# Fitting a minibinder to a cyanobacterial four-helix bundle

A helical surface that mixes aromatic and aliphatic side chains with glutamines and arginines poses a chemical problem: a partner must cover the greasy groups without stranding polar ones away from water. The target here, a four-helix bundle protein from Cyanophyceae, presents such a surface.

Target sequence: MQRPTHHVQPLQVYQMAFQGSVAVARWAQPLLETSEVYLIQQFLATSQAVCAHLADAWGQRQHRESFIAALSTAQLQAAEMQTWIEAAIAAGYLAPNAGQDLYDHYRNLYTALDQLMATASTTPSLLKENAETPLPVTA

Starting minibinder, 71 residues: MSEKEEIMEELEELLEEKIEAVDEFGNNPSMKKQLKMDLKQLMKQIKDYLDEEDAKEKIKRVKKALKKLED

Structure prediction before any mutation:
């Protein structure tokens, strides 16, 4: 069984992270006038942190250890989201059905990051293909 | 499907999703900063994956979306 290509996987995990932050924003937007504005903003900020750590990983993608470390940090934030979602359901400001969908989204993202880190760990020449298509000197 | 075709398709999906999010949340203070950061990241990804000719149209769309976030 062939593994998925490394070139598209980082884009796919970034897409999932962005979709998560948008889903949180849609849910949070009508609640920003409640007394729990700080907690809702922290929830949103954590969803955005996944995106930020994946952007950091992108910048480090030619250094395998740095790339994996940044992905691991993003994965920790995705796990944190699952905890925030459970707390939001228990506190009553995220409906159980919408909360389950959002939880499953971040669980799927966690798994996708796990797969990407596994791929990165088994590929010595990760992502940067400059040896095959050298960049121009003036670039 | 080739790697290049997969990459082009994924970048287009990302771009479409971000444009939609700008239209929906561009006036939301909690989202405006993130959307600017995400669009700048997408521009970098487009330039890193695509040569200049293939990237040109997508870059114009990213810049248009960034301009909407200016006000």
């Amino acid at each position: 069984m062939q593994r998925p290509t490394h070139h598209v996987q980082p884009l796919q995990v970034y897409q999932m992270a962005f979709q998560g932050s948008v889903a949180v924003a849609r849910w949070a937007q009508p609640l920003l006038e409640t007394s729990e504005v700080y907690l809702i903003q922290q929830f949103l900020a954590t969803s955005q942190a996944v995106c930020a750590h994946l952007a950091d990983a992108w910048g480090q993608r030619q250094h395998r250890e740095s790339f994996i470390a940044a992905l691991s940090t993003a994965q920790l934030q995705a796990a944190e989201m699952q905890t925030w979602i459970e707390a939001a359901i228990a506190a009553g400001y995220l409906a159980p059905n919408a909360g389950q969908d959002l939880y499953d989204h971040y669980r799927n993202l966690y798994t996708a990051l796990d797969q990407l880190m596994a791929t990165a760990s088994t590929t010595p020449s990760l992502l940067k293909e400059n040896a095959e298509t050298p960049l121009p000197v003036t670039a | 499907m080739s790697e290049k075709e997969e990459i082009m398709e994924e970048l287009e999906e990302l771009l479409e999703e971000k444009i939609e999010a700008v239209d929906e949340f561009g006036n939301n203070p909690s989202m405006k900063k993130q959307l600017k950061m995400d669009l700048k990241q997408l521009m970098k990804q487009i330039k890193d994956y695509l040569d200049e000719e293939d990237a040109k149209e997508k870059i114009k769309r990213v810049k248009k979306a960034l301009k909407k976030l200016e006000d």

Every structure and binding outcome below is a prediction, with no experimental measurement behind it. Each mutant is made from the best design so far and compared with it. Edits always refer to the binder.

## 1. Leu11Phe

Binder Leu11, in the first helix, rests against the target's own Leu11. Which word fits this mutant's predicted binding, stronger or weaker?

Weaker. The ring still meets target Leu11, but binder Glu10 leaves target Gln12, and binder Glu13 loses its hydrogen bond to target Gln15. The extra bulk may disturb these neighbours. The starting design stays.

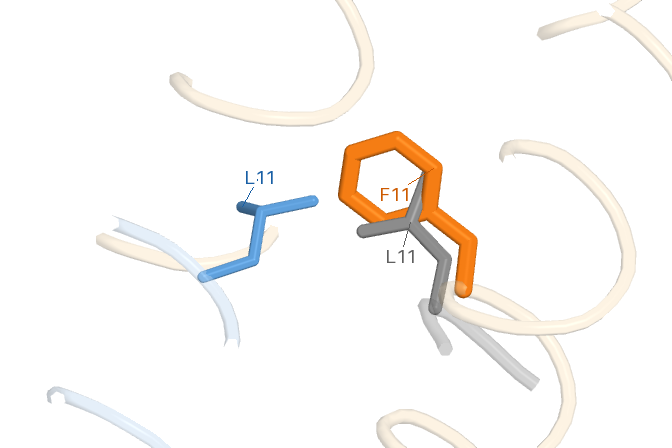
Leu11Phe beside target Leu11, with the old side chain gray, the new one orange and the target blue. In every panel, a dashed line is a polar contact in that particular model; the text counts only contacts that most of the models share.

## 2. Glu17Asp and Ser30Phe

Binder Glu17, in the first helix, hydrogen-bonds to target Gln15 and Gln19, while loop residue Ser30 makes a backbone hydrogen bond to target Gln48. Would this mutant be a stronger or a weaker candidate?

Stronger, the prediction suggests, and both edits carry forward. Asp17 keeps the bond to target Gln15, gives up Gln19 and reaches Phe18. Phe30 retains the backbone bond and lies against target Leu32 and Gln41. Added packing at either site could explain the gain.

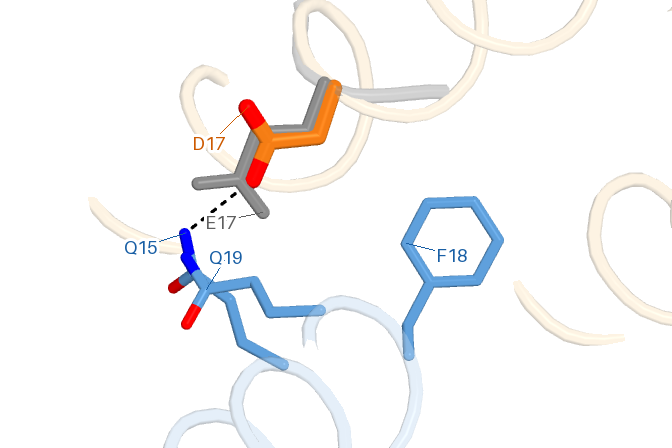
Glu17Asp with target Gln15, Phe18 and Gln19.

## 3. Gln34Ala

Binder Gln34, in the second helix, leans on target Gln48. Is the alanine mutant a poorer binder than the best design so far?

No, it is predicted to be equivalent, and the edit is not kept. Alanine still touches target Gln48, so the glutamine's amide probably adds little.

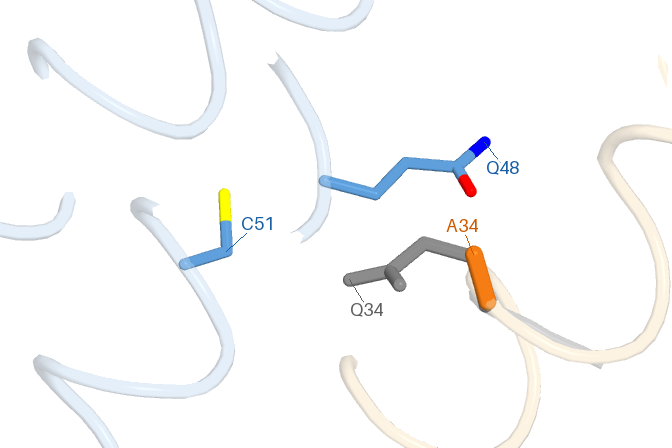
Gln34Ala with target Gln48 and Cys51.

## 4. Glu10Arg and Ala21Leu

In the binder's first helix, Glu10 contacts target Leu11 and Gln12, and Ala21 sits against target Phe18. Is the modelled binding stronger or weaker?

Much weaker, so both edits are dropped. Arg10 keeps only target Leu11, while Leu21 touches target Phe18 and Val22. Binder Asp17 loses its bond to target Gln15, and binder Asp48 its packing against target Trp58. The charge reversal, crowding at position 21, or both may be responsible.

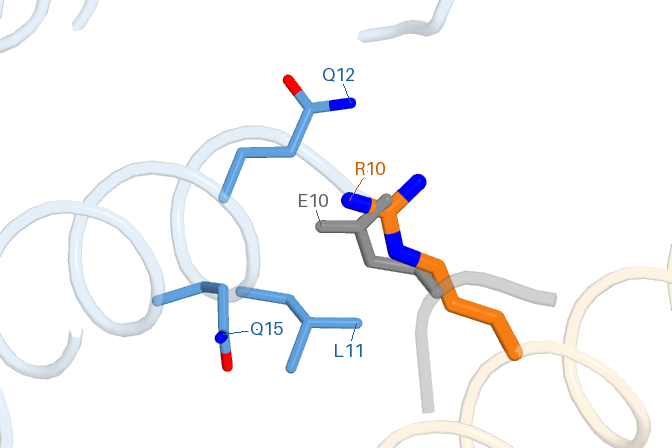
Glu10Arg with target Leu11, Gln12 and Gln15.

## 5. Glu3Asp and Phe25Glu

At opposite ends of the binder's first helix, Glu3 has no lasting contact and Phe25 covers target Ala25, Arg26 and Gln29. Would these edits make a stronger or a weaker candidate?

Weaker, by prediction, and neither is kept. Asp3 remains unengaged. Glu25 touches target Val22 and forms a salt bridge with target Arg26, but the binder shifts, rearranging contacts along its first helix. The new charge pair seems a poor substitute for the ring's broad surface.

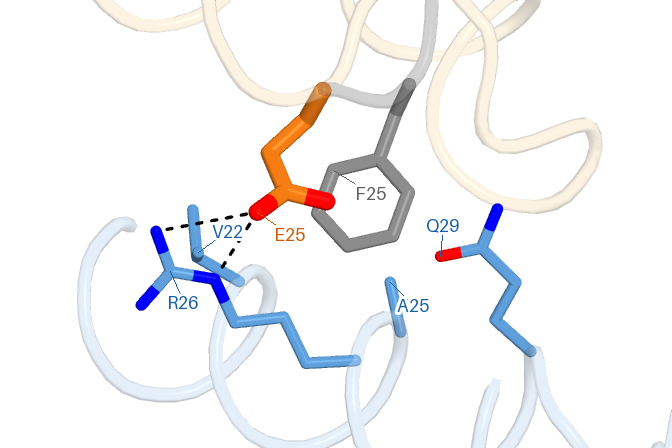
Phe25Glu with target Val22, Ala25, Arg26 and Gln29.

## 6. Glu3Lys

This edit reverses the charge of binder Glu3, which has no stable partner on the target. Does it give a poorer binder?

No, the computed binding is equivalent, and Glu3 stays. Lys3 reaches target His7 to no evident benefit. Such tolerance suggests that Phe25Glu causes the previous mutant's loss.

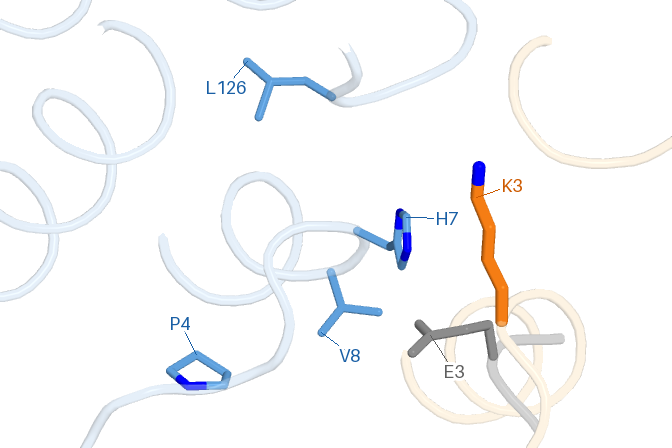
Glu3Lys with target Pro4, His7, Val8 and Leu126.

## 7. Glu10Gln and Leu35Lys

Binder Glu10 lies against target Leu11 and Gln12, and Leu35, in the second helix, against target Phe18. Which describes the expected binding, stronger or weaker?

Far weaker, and the edits are discarded. The mutant cannot be placed reliably on the target, so its contacts are unknown. Burying a lysine's charge beside target Phe18 is a plausible cost, though Glu10Gln may contribute.

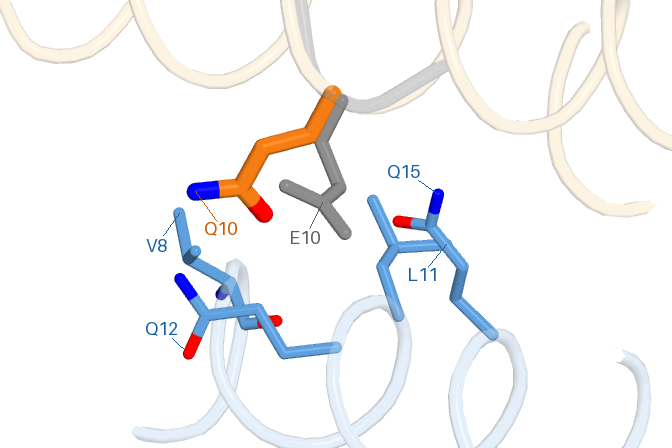
Glu10Gln, laid onto the earlier design's pose, with target Val8, Leu11, Gln12 and Gln15.

## 8. Leu11Gly and Glu24Ala

Binder Leu11 touches target Leu11, and Glu24, further along the same helix, forms a salt bridge with target Arg26. Would this be a stronger or a weaker candidate?

Much weaker, according to the prediction, and neither edit survives. No dependable binding arrangement emerges. Glycine removes a nonpolar side chain and tends to loosen helices, while alanine cannot pair with arginine. Either could account for the loss.

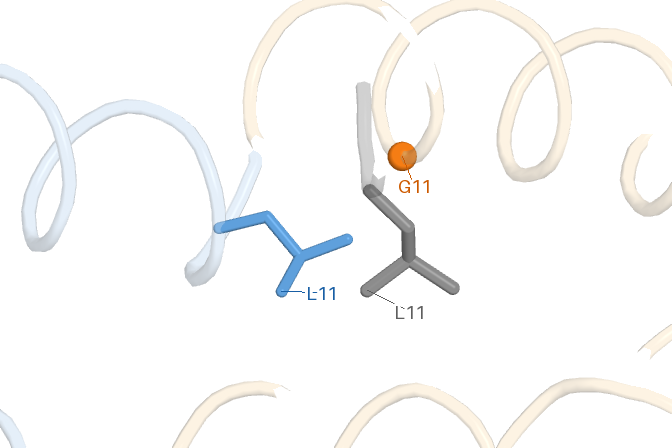
Leu11Gly with target Leu11.

## 9. Glu6Lys and Tyr49Lys

Binder Glu6, in the first helix, grazes target Val8. Tyr49, in the second, nestles among target His7, Leu11 and Trp58 and hydrogen-bonds to that histidine's backbone. Is this mutant a poorer binder?

Yes, it is predicted to be far poorer and is set aside. Its position on the target is uncertain. Losing the well-surrounded ring seems likelier to matter than changing the marginal Glu6, but the edits are not tested separately.

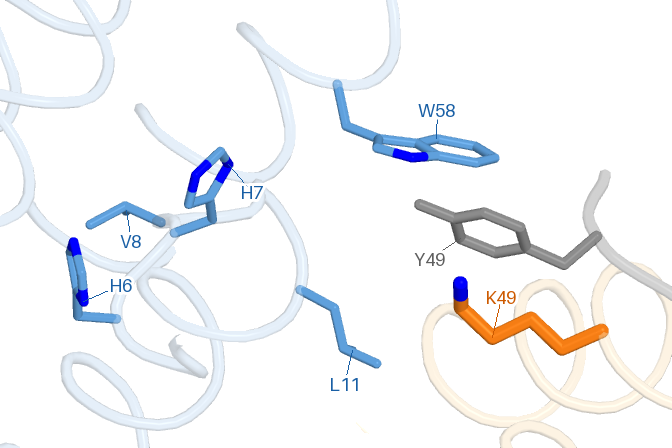
Tyr49Lys with target His6, His7, Val8, Leu11 and Trp58.

## 10. Gln45Phe

Binder Gln45, in the second helix, lies against target Leu11 and Trp58. Pick the word for the mutant's predicted binding: stronger or weaker?

Stronger, and Phe45 carries forward. The ring keeps those partners and adds target Tyr14. Elsewhere, binder Ile7 meets target Val8, and binder Glu13 regains its bond to target Gln15. This lone edit earns the credit, probably because phenylalanine covers a largely nonpolar patch without the cost of stripping water from an amide.

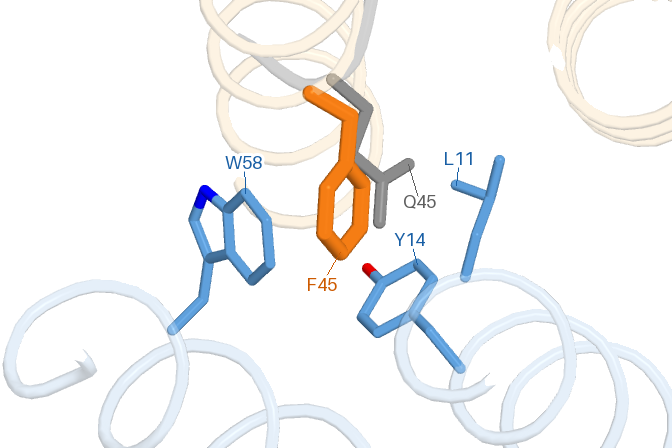
Gln45Phe with target Leu11, Tyr14 and Trp58.

## 11. Glu6Asn and Tyr49Phe

Binder Glu6 now rests on target Val8. Tyr49 contacts target Leu11 and Trp58 and bonds to the backbone of target His7. Would the mutant be a stronger or a weaker candidate?

Neither; it is modelled as equivalent and is not adopted. Asn6 and Phe49 preserve the packing. The bond to target His7 disappears, as does binder Glu13's to target Gln15, while binder Glu3 gains one to the backbone of target Val8. At position 49, the ring apparently matters more than the hydroxyl.

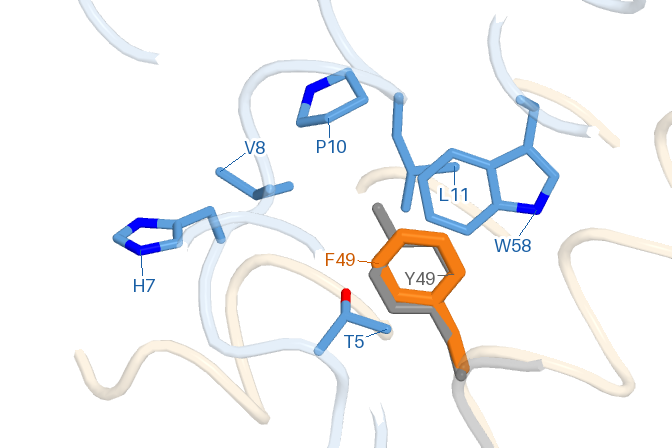
Tyr49Phe with target His7, Val8, Leu11 and Trp58.

## 12. Glu13Tyr

Binder Glu13, in the first helix, hydrogen-bonds to target Gln15. Is the tyrosine mutant a poorer binder than the best design so far?

No, it is an equivalent one by prediction, so Glu13 remains. Tyr13 lies along target Gln15 and bonds to Gln19, while binder Glu6 and Ile7 lose touch with target Val8. These changes may cancel, or may simply be minor.

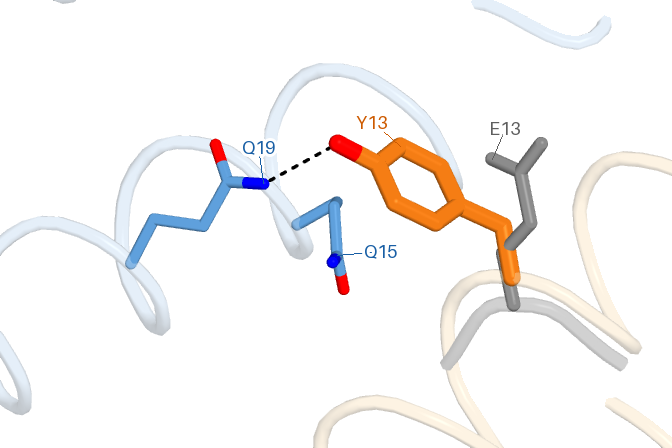
Glu13Tyr with target Gln15 and Gln19.

## 13. Phe30Tyr and Gln41Leu

Binder Phe30 touches target Leu32, Gln41 and Leu44. The binder's own Gln41, in the second helix, touches target Tyr14 and Ala55. Is the computed binding stronger or weaker?

Neither; it is about equal, and the edits are left behind. Tyr30 keeps the backbone bond to target Gln48 but loses target Leu44. Leu41 adds target Trp58, as does binder Lys44, and binder Lys18 bonds to target Tyr14. The contacts do not explain why this brings no gain.

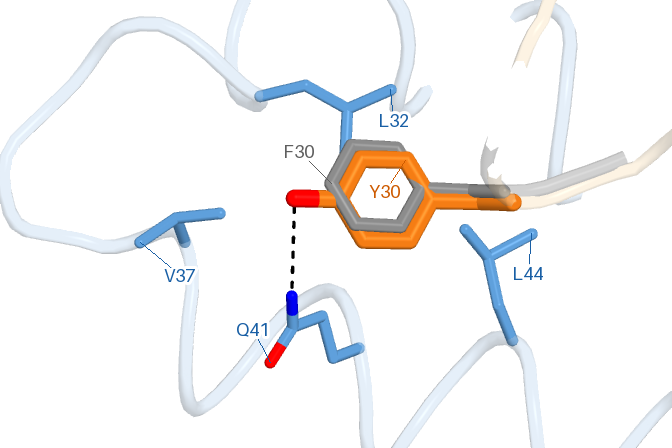
Phe30Tyr with target Leu32, Val37, Gln41 and Leu44.

## 14. Phe25Gly and Asp38Ala

Binder Phe25 spans target Ala25, Arg26 and Gln29. Asp38, in the second helix, hydrogen-bonds to target Tyr14 and touches target Phe18. Would these edits give a stronger or a weaker candidate?

A far weaker one is predicted, and both are rejected. There is no trustworthy model of the complex. Glycine removes the ring and may fray the helix, while alanine cannot accept the tyrosine's hydrogen bond. Their shares of the loss are unknown.

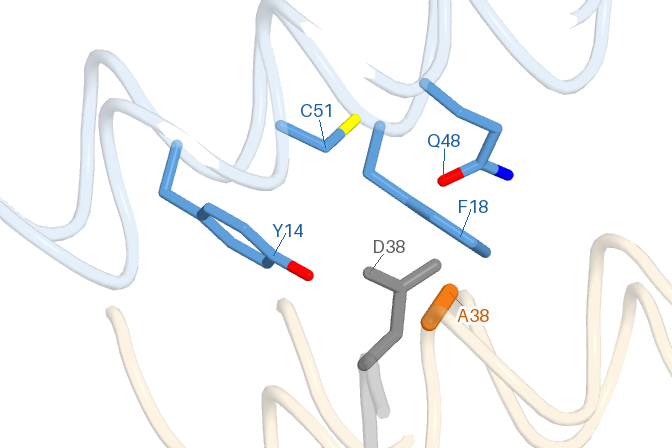
Asp38Ala with target Tyr14, Phe18, Gln48 and Cys51.

## 15. Phe25Tyr and Phe30Gln

Binder Phe25 lies over target Ala25, Arg26 and Gln29, and binder Phe30 over target Leu32, Gln41 and Leu44. Is this mutant a poorer binder?

No, its expected binding is equivalent, and both phenylalanines stay. Tyr25 keeps the same partners. Gln30 touches only target Leu44 and lacks the backbone bond to target Gln48, while binder Glu6 and Glu24 lose packing. A ring at position 30 thus appears dispensable here, which cautions against crediting Ser30Phe alone for mutant 2.

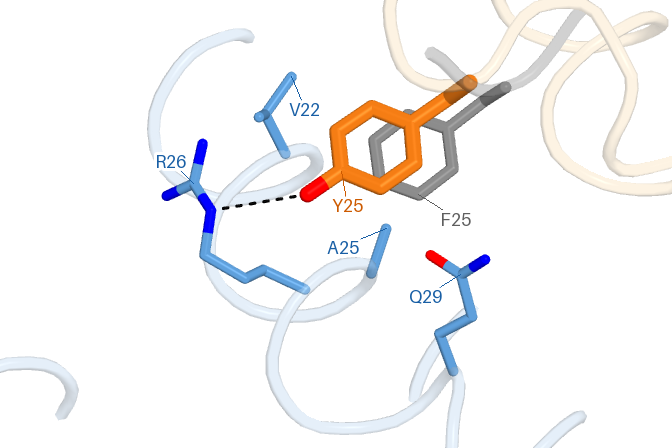
Phe25Tyr with target Val22, Ala25, Arg26 and Gln29.

## 16. Glu13Leu and Gln34Arg

Binder Glu13 bonds to target Gln15, and binder Gln34 rests on target Gln48. Which word suits the modelled binding, stronger or weaker?

Neither; it is about the same, and the design is unchanged. Leu13 only brushes target Gln15, while Arg34 stretches across target Gln48, Cys51 and Ala52. As mutants 3 and 12 also suggest, both positions seem to accept varied side chains.

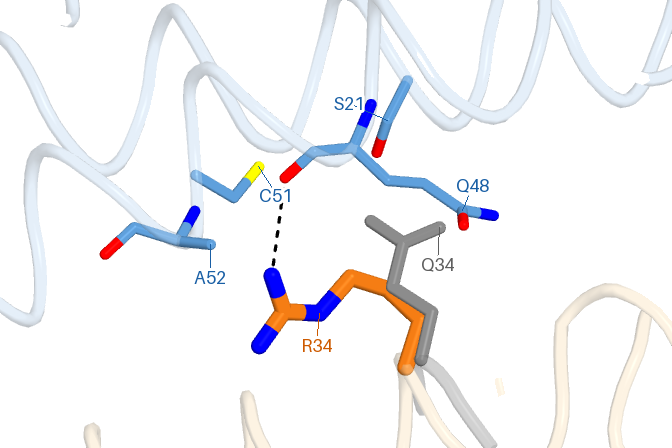
Gln34Arg with target Ser21, Gln48, Cys51 and Ala52.

## 17. Phe30His and Gln41Glu

Binder Phe30 contacts target Leu32, Gln41 and Leu44, while binder Gln41 meets target Tyr14 and Ala55. Would this mutant be a stronger or a weaker candidate?

Weaker, it seems from the prediction, and it is dropped. His30 only skims target Leu32 and Glu33, and Glu41 leaves target Tyr14. Binder Asp38 loses its bond to that tyrosine, although binder Lys18 gains one, and binder Leu35 parts from target Phe18. Since position 30 tolerates glutamine, a new negative charge near Asp38 is a reasonable suspect, but His30 cannot be cleared.

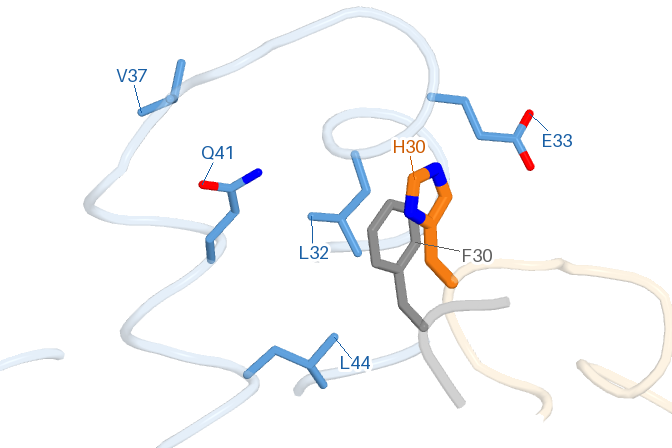
Phe30His with target Leu32, Glu33, Val37, Gln41 and Leu44.

## 18. Lys18Ile and Gln34His

Binder Lys18, in the first helix, leans on target Phe18, and binder Gln34 on target Gln48. Is this mutant a poorer binder than the best design so far?

No, it is predicted to be a better one, and both edits are kept. Ile18 stays against target Phe18. His34 hydrogen-bonds to target Ser21 and touches Gln48 and Cys51, and binder Met37 settles onto target Cys51 and Ala52. Binder Glu13 loses its bond to target Gln15, and binder Leu14 leaves target Leu11. The gain may come from giving target Phe18 an uncharged neighbour, from the histidine's fit, or from both.

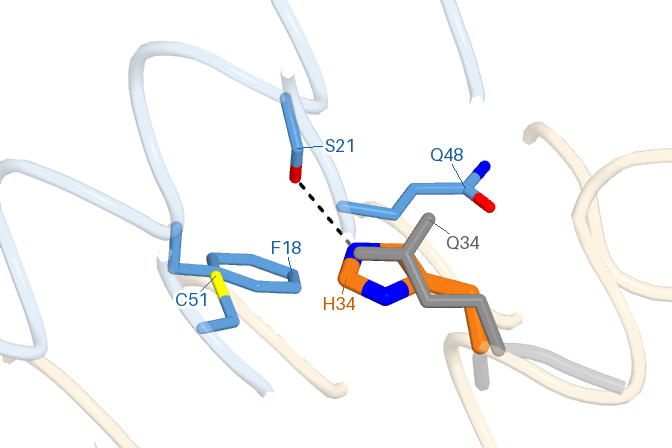
Gln34His with target Phe18, Ser21, Gln48 and Cys51.

## What this target wants from a binder

The best design overall carries Glu17Asp, Lys18Ile, Ser30Phe, Gln34His and Gln45Phe. It is predicted to bind far better than the start, with a confidently modelled interface.

Final sequence: MSEKEEIMEELEELLEDIIEAVDEFGNNPFMKKHLKMDLKQLMKFIKDYLDEEDAKEKIKRVKKALKKLED

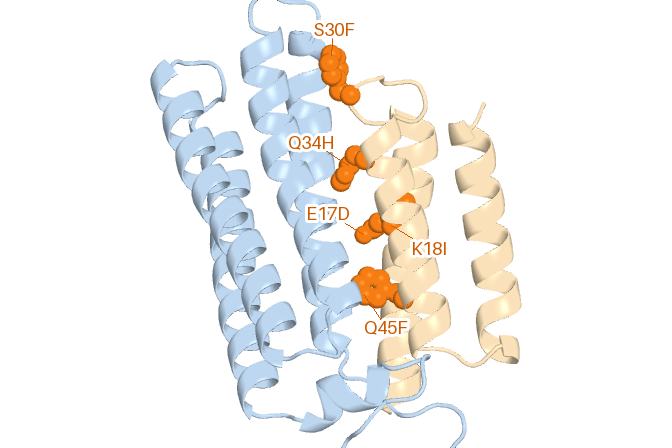
The final complex, with the target pale blue, the binder pale orange and side chains that differ from the start as orange spheres.

The predictions favor aromatic rings at binder positions 45 and 49, against target Leu11 and Trp58. Phe45, which also reaches target Tyr14, is the only improvement traced to a single edit. Around target Phe18, they favor nonpolar Ile18 and Leu35, small Ala21, and the hydrogen-bonding Asp17 and Asp38, though this evidence comes from paired edits.

With the same caveat, they favor binder Glu10 beside target Gln12, His34 beside target Ser21, and an acid at position 24 with phenylalanine or tyrosine at 25 beside target Arg26. Binder Phe30 covers the patch around target Leu32 and Leu44, but tyrosine and glutamine also appear acceptable. Binder positions 3 and 13 look permissive.

The predictions disfavor enlarging binder Leu11 to phenylalanine. They also warn against glycine at helical positions 11 and 25, and against new charges at 25, 35, 41 and 49, where the binder packs against the target. An added contact does not by itself mean better predicted binding.